User: Which surface of 7,8-dihydroneopterin aldolase does this nanobody cover?

Target: MTQGRLVLQGLVFHAYHGHCPEEAVLGGRFVVDVEMRLSLAEIQDDLSRTVDYAQVYERVRQEVTGQRRRLIETLADQIAERLWQSYPQLEALTVRVHKPHAPLPGLFEDVYVEVDRRRAVSRAEAS

Starting binder: EVQLVESGGGLVQPGGSLRLSCAASGRTSSLYKMGWFRQAPGQEREFVALILWRNGSADYSDSAKGRFTISRDNAKNTVYLQMNSLKPEDTGVYFCAALTAGPDAKAYWGQGTQVTVSS

Predicted structure:
């Protein structure tokens, strides 16, 4: 069984998330990465047999440009939950939300949160 | 306290160009971002472009990409918006905005400059 990753990396949006009220006024850059682990066996060059990354993009866009969140942790969790529910064939999911223009006083390259989902593994105690 | 003064608006034909300027004065040492928003009558103010003061990294709205360019001159505390290939849909009041950094971050707005694109 071939396991693979489907990755949408570096999805850039302008949005208004942030704890500081002034961030809600001007907004800023947000970047989303999505890594999906799934079986690539039996795809047969058929879009219906895999995850459609254009649909994934649109679902992410709706979450990022929809309800304002005070915390990127909440945004990342909501994106992950929506994708997790939409694609039961995923074996694992990682979502990263980056806020590279966070209004911190020092020099830095990035601030991000990462959330993970995995299918529950049921294991009976062997005796 | 930061004060923002816009200039460069006007009447222009479709396909034409304008260059907006915004000079910042006052306590500018903590400037973090500057940029441009616009508002057509009866509509909400919408994002056009922002530039990060320290490194010049810029973000644009979908409607601005490829046609508008934001730039900065740190020595003059001034940000510019070069607007090319103007369309009637670009008509509105263009506001300069600034955000300061730190725990007491504040947003500041200019008075706005009118841009009218009509044949």
């Amino acid at each position: 069984m071939t396991q693979g990753r489907l990755v949408l990396q570096g999805l850039v949006f302008h949005a208004y998330h942030g704890h500081c009220p002034e961030e809600a006024v001007l907004g800023g850059r947000f970047v989303v990465d999505v890594e999906m682990r799934l079986s690539l066996a039996e795809i047969q060059d058929d879009l219906s047999r895999t995850v459609d990354y254009a649909q994934v993009y649109e679902r992410v866009r709706q979450e990022v440009t929809g309800q304002r969140r005070r915390l990127i942790e909440t945004l990342a969790d909501q994106i992950a939950e929506r994708l997790w529910q939409s694609y039961p064939q995923l074996e694992a999911l990682t979502v990263r939300v980056h806020k590279p223009h966070a209004p911190l006083p020092g020099l830095f390259e990035d601030v991000y949160v990462e959330v993970d989902r995995r299918r529950a593994v049921s294991r009976a105690e062997a005796s | 306290e930061v004060q923002l003064v816009e200039s460069g608006g006007g009447l222009v034909q479709p396909g034409g160009s304008l260059r907006l300027s915004c000079a910042a004065s006052g306590r500018t040492s903590s400037l973090y971002k500057m940029g441009w928003f616009r508002q057509a009558p009866g509509q909400e103010r919408e994002f056009v472009a922002l530039i990060l003061w320290r490194n010049g990294s810029a973000d644009y709205s979908d409607s601005a990409k490829g046609r508008f360019t934001i730039s900065r001159d740190n020595a003059k505390n001034t940000v510019y918006l070069q607007m090319n290939s103007l369309k009637p849909e670009d008509t509105g009041v263009y506001f300069c905005a600034a955000l300061t950094a730190g725990p007491d971050a504040k947003a500041y707005w200019g008075q706005g400059t009118q841009v009218t694109v009509s044949s």

Expert: It covers a helical stretch carrying target Glu22, Glu23 and Leu26, strands bearing His14 and Arg29, and the loop around His101 and Pro103. All structures and outcomes here are computed, not measured. Numbering runs sequentially along each chain, without an antibody scheme. Each step modifies the template, the best binder so far.

User: Should p.Asp104Glu be avoided?

Expert: Not necessarily; it is predicted to be neutral. Neither acid makes lasting contact with the target from this CDR3 position, although binder Leu99 gains contact with target Glu22. The template keeps Asp104.

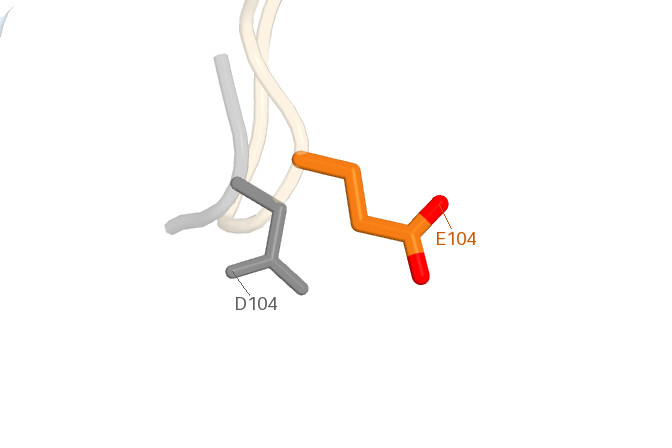
Close-up of p.Asp104Glu, with the old side chain gray and the new one orange; target residues, blue when present, are too distant to appear. The close-ups each come from a single predicted structure, whose polar contacts are dashed; the text follows the consensus of the predictions, so the two can differ.

User: Would p.Tyr32Met with p.Leu52Thr help or hurt the interaction?

Expert: Hurt, by prediction, so neither is kept. In CDR1, Tyr32 hydrogen-bonds to the backbone of target His101 and Ala102 and rests against them and Pro103. In CDR2, Leu52 also touches His101. The variant cannot be placed reliably, and neither substitution can be blamed alone.

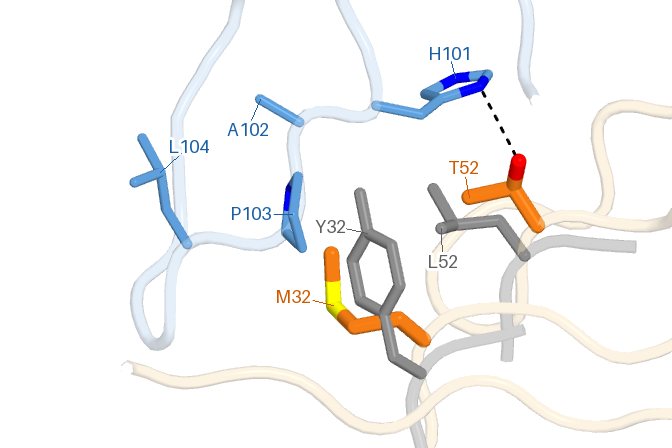
The substitutions p.Tyr32Met and p.Leu52Thr beside target His101, Ala102, Pro103 and Leu104.

User: Can you tell me whether p.Ala105Ile improves or worsens binding?

Expert: It greatly improves predicted binding and enters the template. In CDR3, alanine only grazes target Cys20 and Glu22, whereas isoleucine nestles against both, plus Glu23 and Pro103. Binder Leu99 also gains contact with Glu23. The branched hydrocarbon probably fills space between the target's helix and loop.

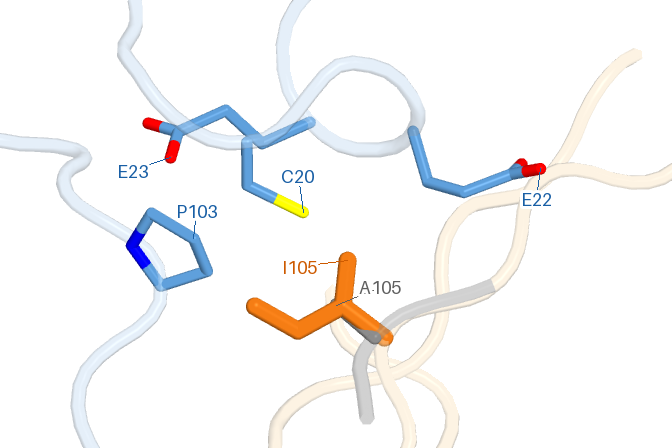
The substitution p.Ala105Ile beside target Cys20, Glu22, Glu23 and Pro103.

User: Should p.Lys33Gln with p.Ile105Pro be avoided?

Expert: Yes, predicted binding drops. In CDR1, Lys33 hydrogen-bonds to the backbone of target Gly27, while glutamine merely brushes Gly27 and His101. Proline keeps target Cys20 and Pro103 but loses Glu22 and Glu23. Either change could matter, and the template stands.

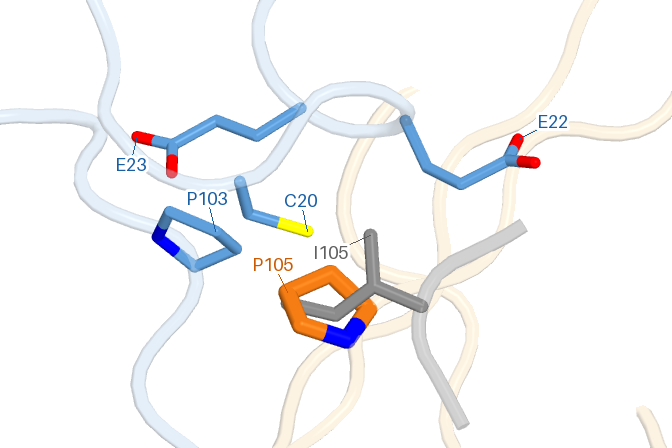
The substitution p.Ile105Pro beside target Cys20, Glu22, Glu23 and Pro103.

User: Would p.Ile105Phe help or hurt?

Expert: It is expected to hurt. Of isoleucine's target partners, phenylalanine retains only Pro103. Binder Tyr32 also loses packing against target His101 and Ala102, despite gains elsewhere. The flat ring seems a poorer fit, and Ile105 stays.

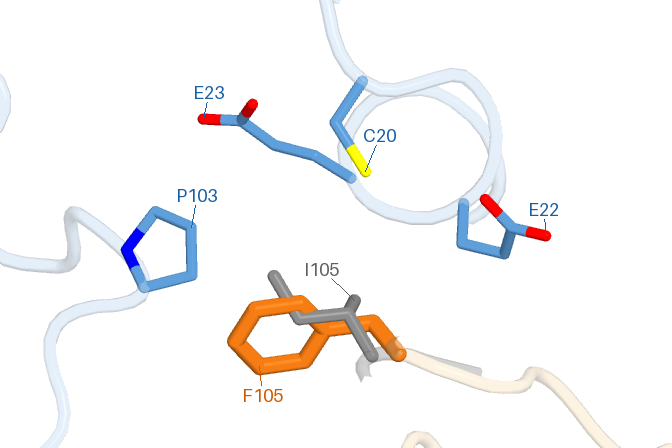
The substitution p.Ile105Phe beside target Cys20, Glu22, Glu23 and Pro103.

User: Does p.Leu99Tyr improve or worsen binding?

Expert: It sharply worsens predicted binding. The template's Leu99, in CDR3, lies against target Glu23 and Pro103. Tyrosine may be too bulky there, but without a trustworthy model of the complex, that is a guess. Leucine remains.

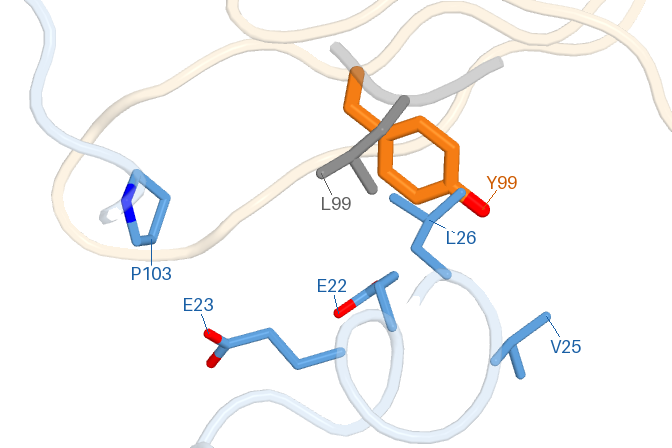
The substitution p.Leu99Tyr near target Glu22, Glu23, Leu26 and Pro103.

User: Should p.Ile105Lys be avoided?

Expert: Yes, modelled binding falls steeply, so isoleucine stays. Lysine still reaches target Cys20, Glu23 and Pro103, but loses Glu22 and forms no salt bridge with either glutamate. It may be burying a charge without compensation, despite the acids nearby.

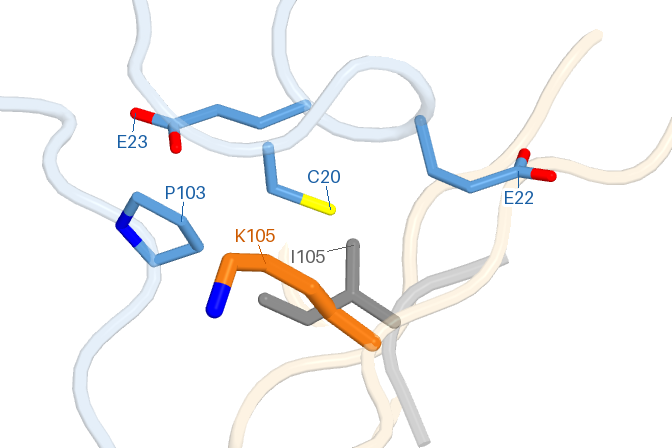
The substitution p.Ile105Lys beside target Cys20, Glu22, Glu23 and Pro103.

User: Would p.Ser57Asp help or hurt?

Expert: Help, according to the prediction, and Asp57 joins the template. This CDR2 serine hydrogen-bonds to target Arg29. Aspartate makes a salt bridge instead, and also touches and hydrogen-bonds to target His101. Its short, negative side chain appears well suited to linking the positive arginine and the histidine.

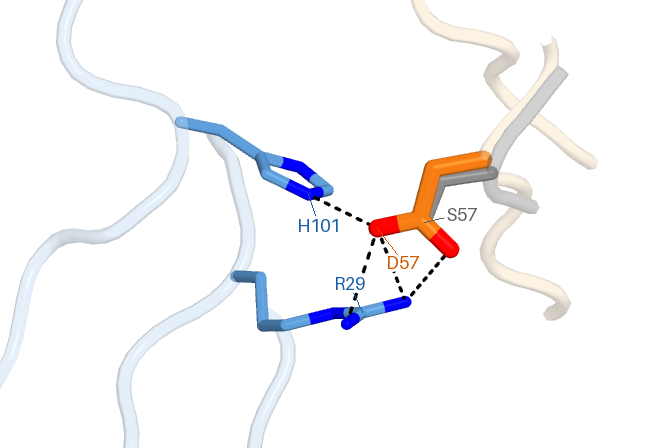
The substitution p.Ser57Asp beside target Arg29 and His101.

User: Does p.Asp57Ser with p.Leu99Arg improve or worsen binding?

Expert: It worsens predicted binding greatly, and neither carries forward. The step removes the aspartate engaging target Arg29 and His101 and the leucine touching Glu23 and Pro103, and no dependable arrangement emerges. Since earlier templates tolerate Ser57, suspicion falls on the long, charged Arg99.

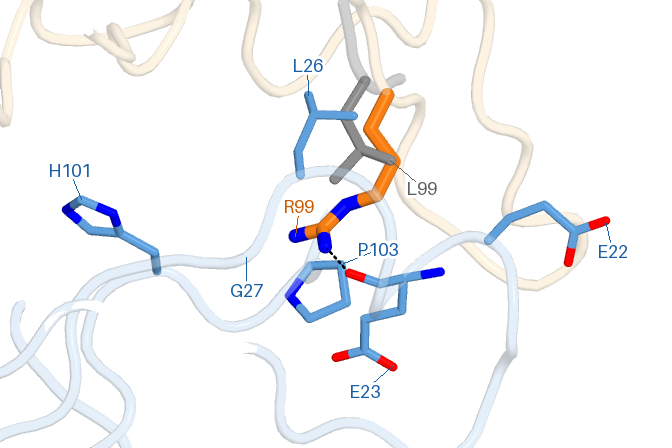
The substitution p.Leu99Arg near target Glu22, Glu23, Leu26 and Pro103.

User: Should p.Asp59Asn be avoided?

Expert: Yes, computed binding drops sharply. In CDR2, Asp59 forms a salt bridge with target Arg29. Asparagine still touches Arg29 and hydrogen-bonds to target His14, but the bridge disappears, as do hydrogen bonds from binder Asp57 to target His101 and binder Gly102 to target Pro103. With shapes so similar, charge is the likely difference. Asp59 stays.

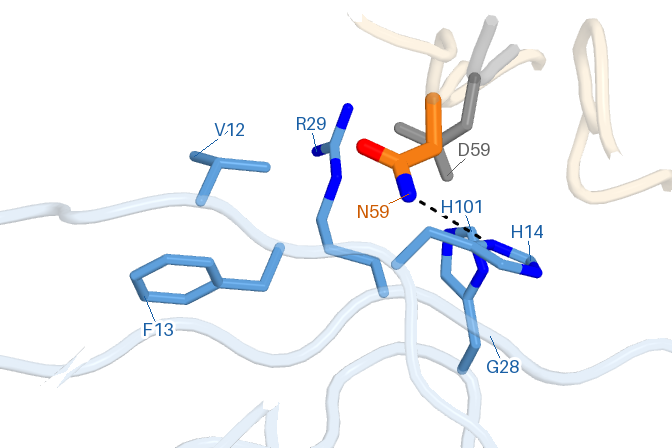
The substitution p.Asp59Asn near target His14, Gly28, Arg29 and His101.

User: Would p.Asp57Tyr help or hurt?

Expert: It is predicted to hurt badly, leaving the template unchanged. A large, neutral ring cannot reproduce aspartate's salt bridge with target Arg29, which may explain the drop. Its own contacts are unknown because the modelled placement is uncertain.

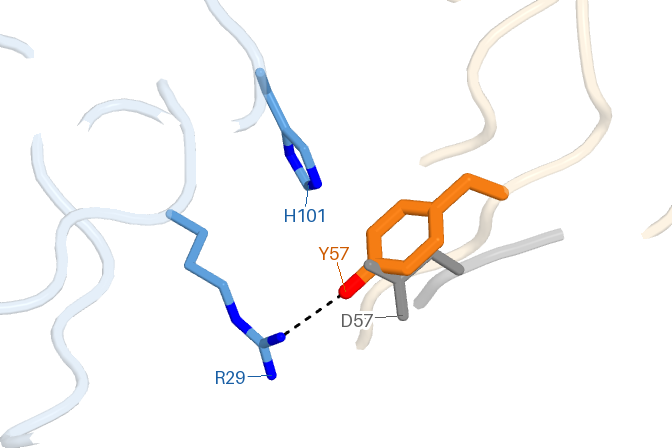
The substitution p.Asp57Tyr beside target Arg29 and His101.

User: Can you tell me whether p.Tyr32Phe with p.Ala107Met improves or worsens binding?

Expert: The pair makes predicted binding much worse and is discarded. Phenylalanine preserves tyrosine's packing but, lacking the hydroxyl, loses the hydrogen bonds to target His101 and Ala102. In CDR3, Ala107 touches target Val25 and hydrogen-bonds through its backbone to Glu22. Methionine touches Glu22, Val25 and Leu26 but loses that bond. Lost hydrogen bonds may outweigh added packing, though the step isolates neither substitution.

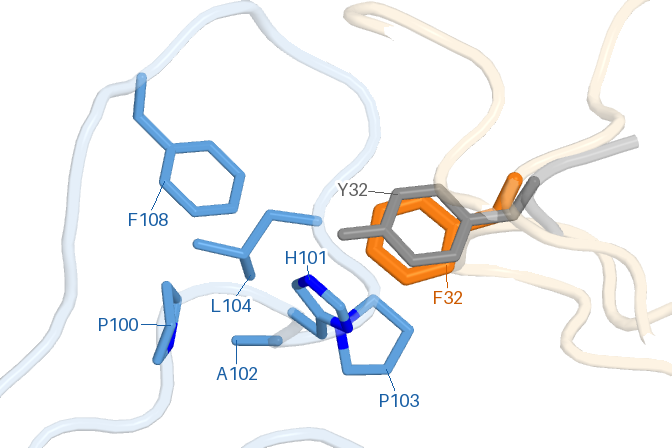
The substitution p.Tyr32Phe near target His101, Ala102 and Pro103.

User: Should p.Asp59Tyr be avoided?

Expert: Yes, a large loss of binding is predicted. Tyrosine lies against target His14, Gly28 and His101, but target Arg29 loses both this salt bridge and its hydrogen bond to binder Ala58's backbone. Again, new contacts apparently cannot replace the acid, which the template keeps.

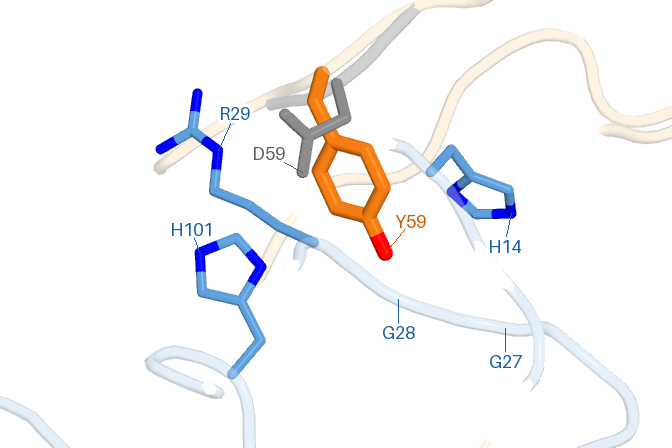
The substitution p.Asp59Tyr near target His14, Gly28, Arg29 and His101.

User: Would p.Asn55Asp help or hurt?

Expert: Neither, really; predicted binding is about the same, and Asn55 remains. Neither residue consistently reaches the target from this CDR2 position, so the added charge presumably has no partner.

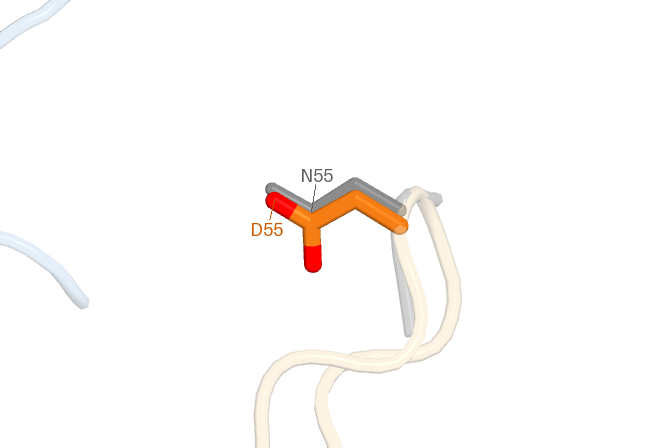
The substitution p.Asn55Asp, with no target residue near enough to show.

User: Does p.Leu99Val improve or worsen binding?

Expert: It worsens modelled binding, so Leu99 stays. The shorter valine touches target Leu26 instead of Glu23 and Pro103. Binder Tyr32, Asp57 and Gly102 lose hydrogen bonds to the target loop, although binder Lys33 and Arg54 gain contacts. Leucine's reach may help seat its neighbours.

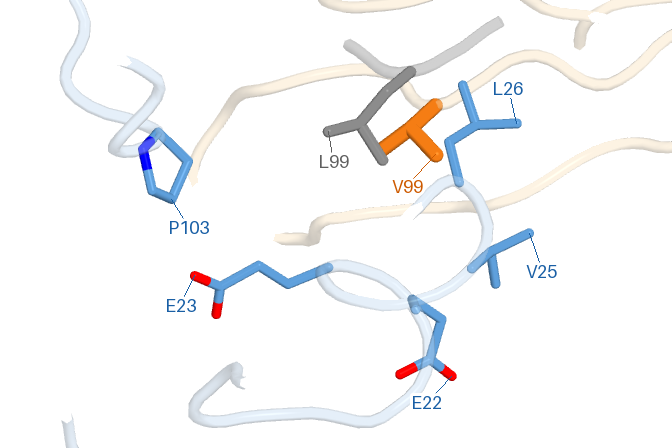
The substitution p.Leu99Val near target Glu23, Leu26 and Pro103.

User: Should p.Tyr32His with p.Asp104Asn be avoided?

Expert: No, the pair boosts predicted binding, and both enter the template. Histidine keeps the hydrogen bond to target His101's backbone and the packing against His101 and Pro103, but loses Ala102. Asn104, like aspartate, has no persistent target partner. Binder Asp57 gains packing against target Arg29. These contacts do not clearly explain the gain, and neither substitution earns separate credit.

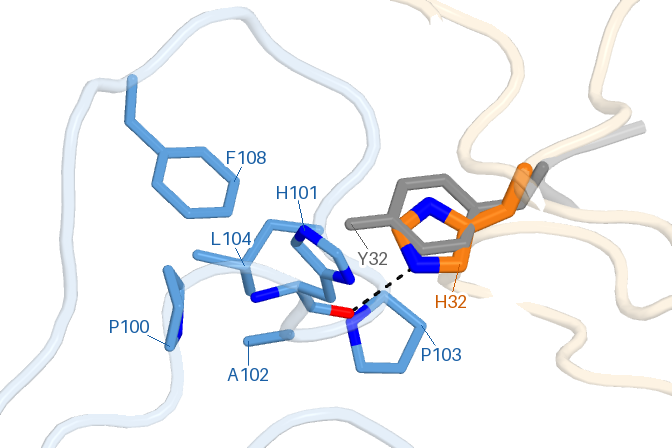
The substitution p.Tyr32His near target His101, Ala102 and Pro103.

User: Which design is best overall?

Expert: The one combining p.Tyr32His, p.Ser57Asp, p.Asp104Asn and p.Ala105Ile. It is predicted to bind far better than the start, with a confidently modelled interface.

Final binder: EVQLVESGGGLVQPGGSLRLSCAASGRTSSLHKMGWFRQAPGQEREFVALILWRNGDADYSDSAKGRFTISRDNAKNTVYLQMNSLKPEDTGVYFCAALTAGPNIKAYWGQGTQVTVSS

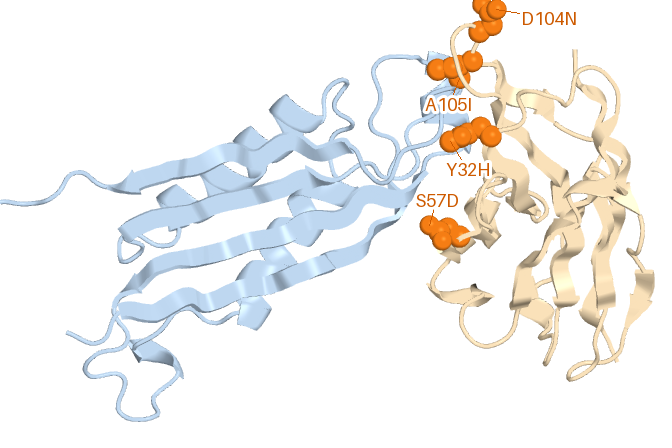
The whole final complex, with the target pale blue, the binder pale orange and side chains that differ from the start as orange spheres.

User: What does this target want from a binder?

Expert: The predictions favor aspartates at binder positions 57 and 59, both paired with target Arg29. They also favor medium-sized aliphatic side chains, with Ile105 against target Cys20, Glu23 and Pro103, and Leu99 against Glu23. At binder position 32, a ring that can hydrogen-bond to the target backbone looks suitable, though that evidence comes only from paired substitutions.

The favored design also keeps hydrogen bonds from binder Lys33 to target Gly27 and binder Ala107 to target Glu22. Binder Phe37, Leu50, Ala97 and Trp109 surround target Leu26, a hydrophobic cluster that no step tests.

The predictions argue against removing either aspartate, putting proline, phenylalanine or lysine at 105, or making residue 99 smaller or bulkier. Added size or charge seems to pay only where the target offers a matching space or partner.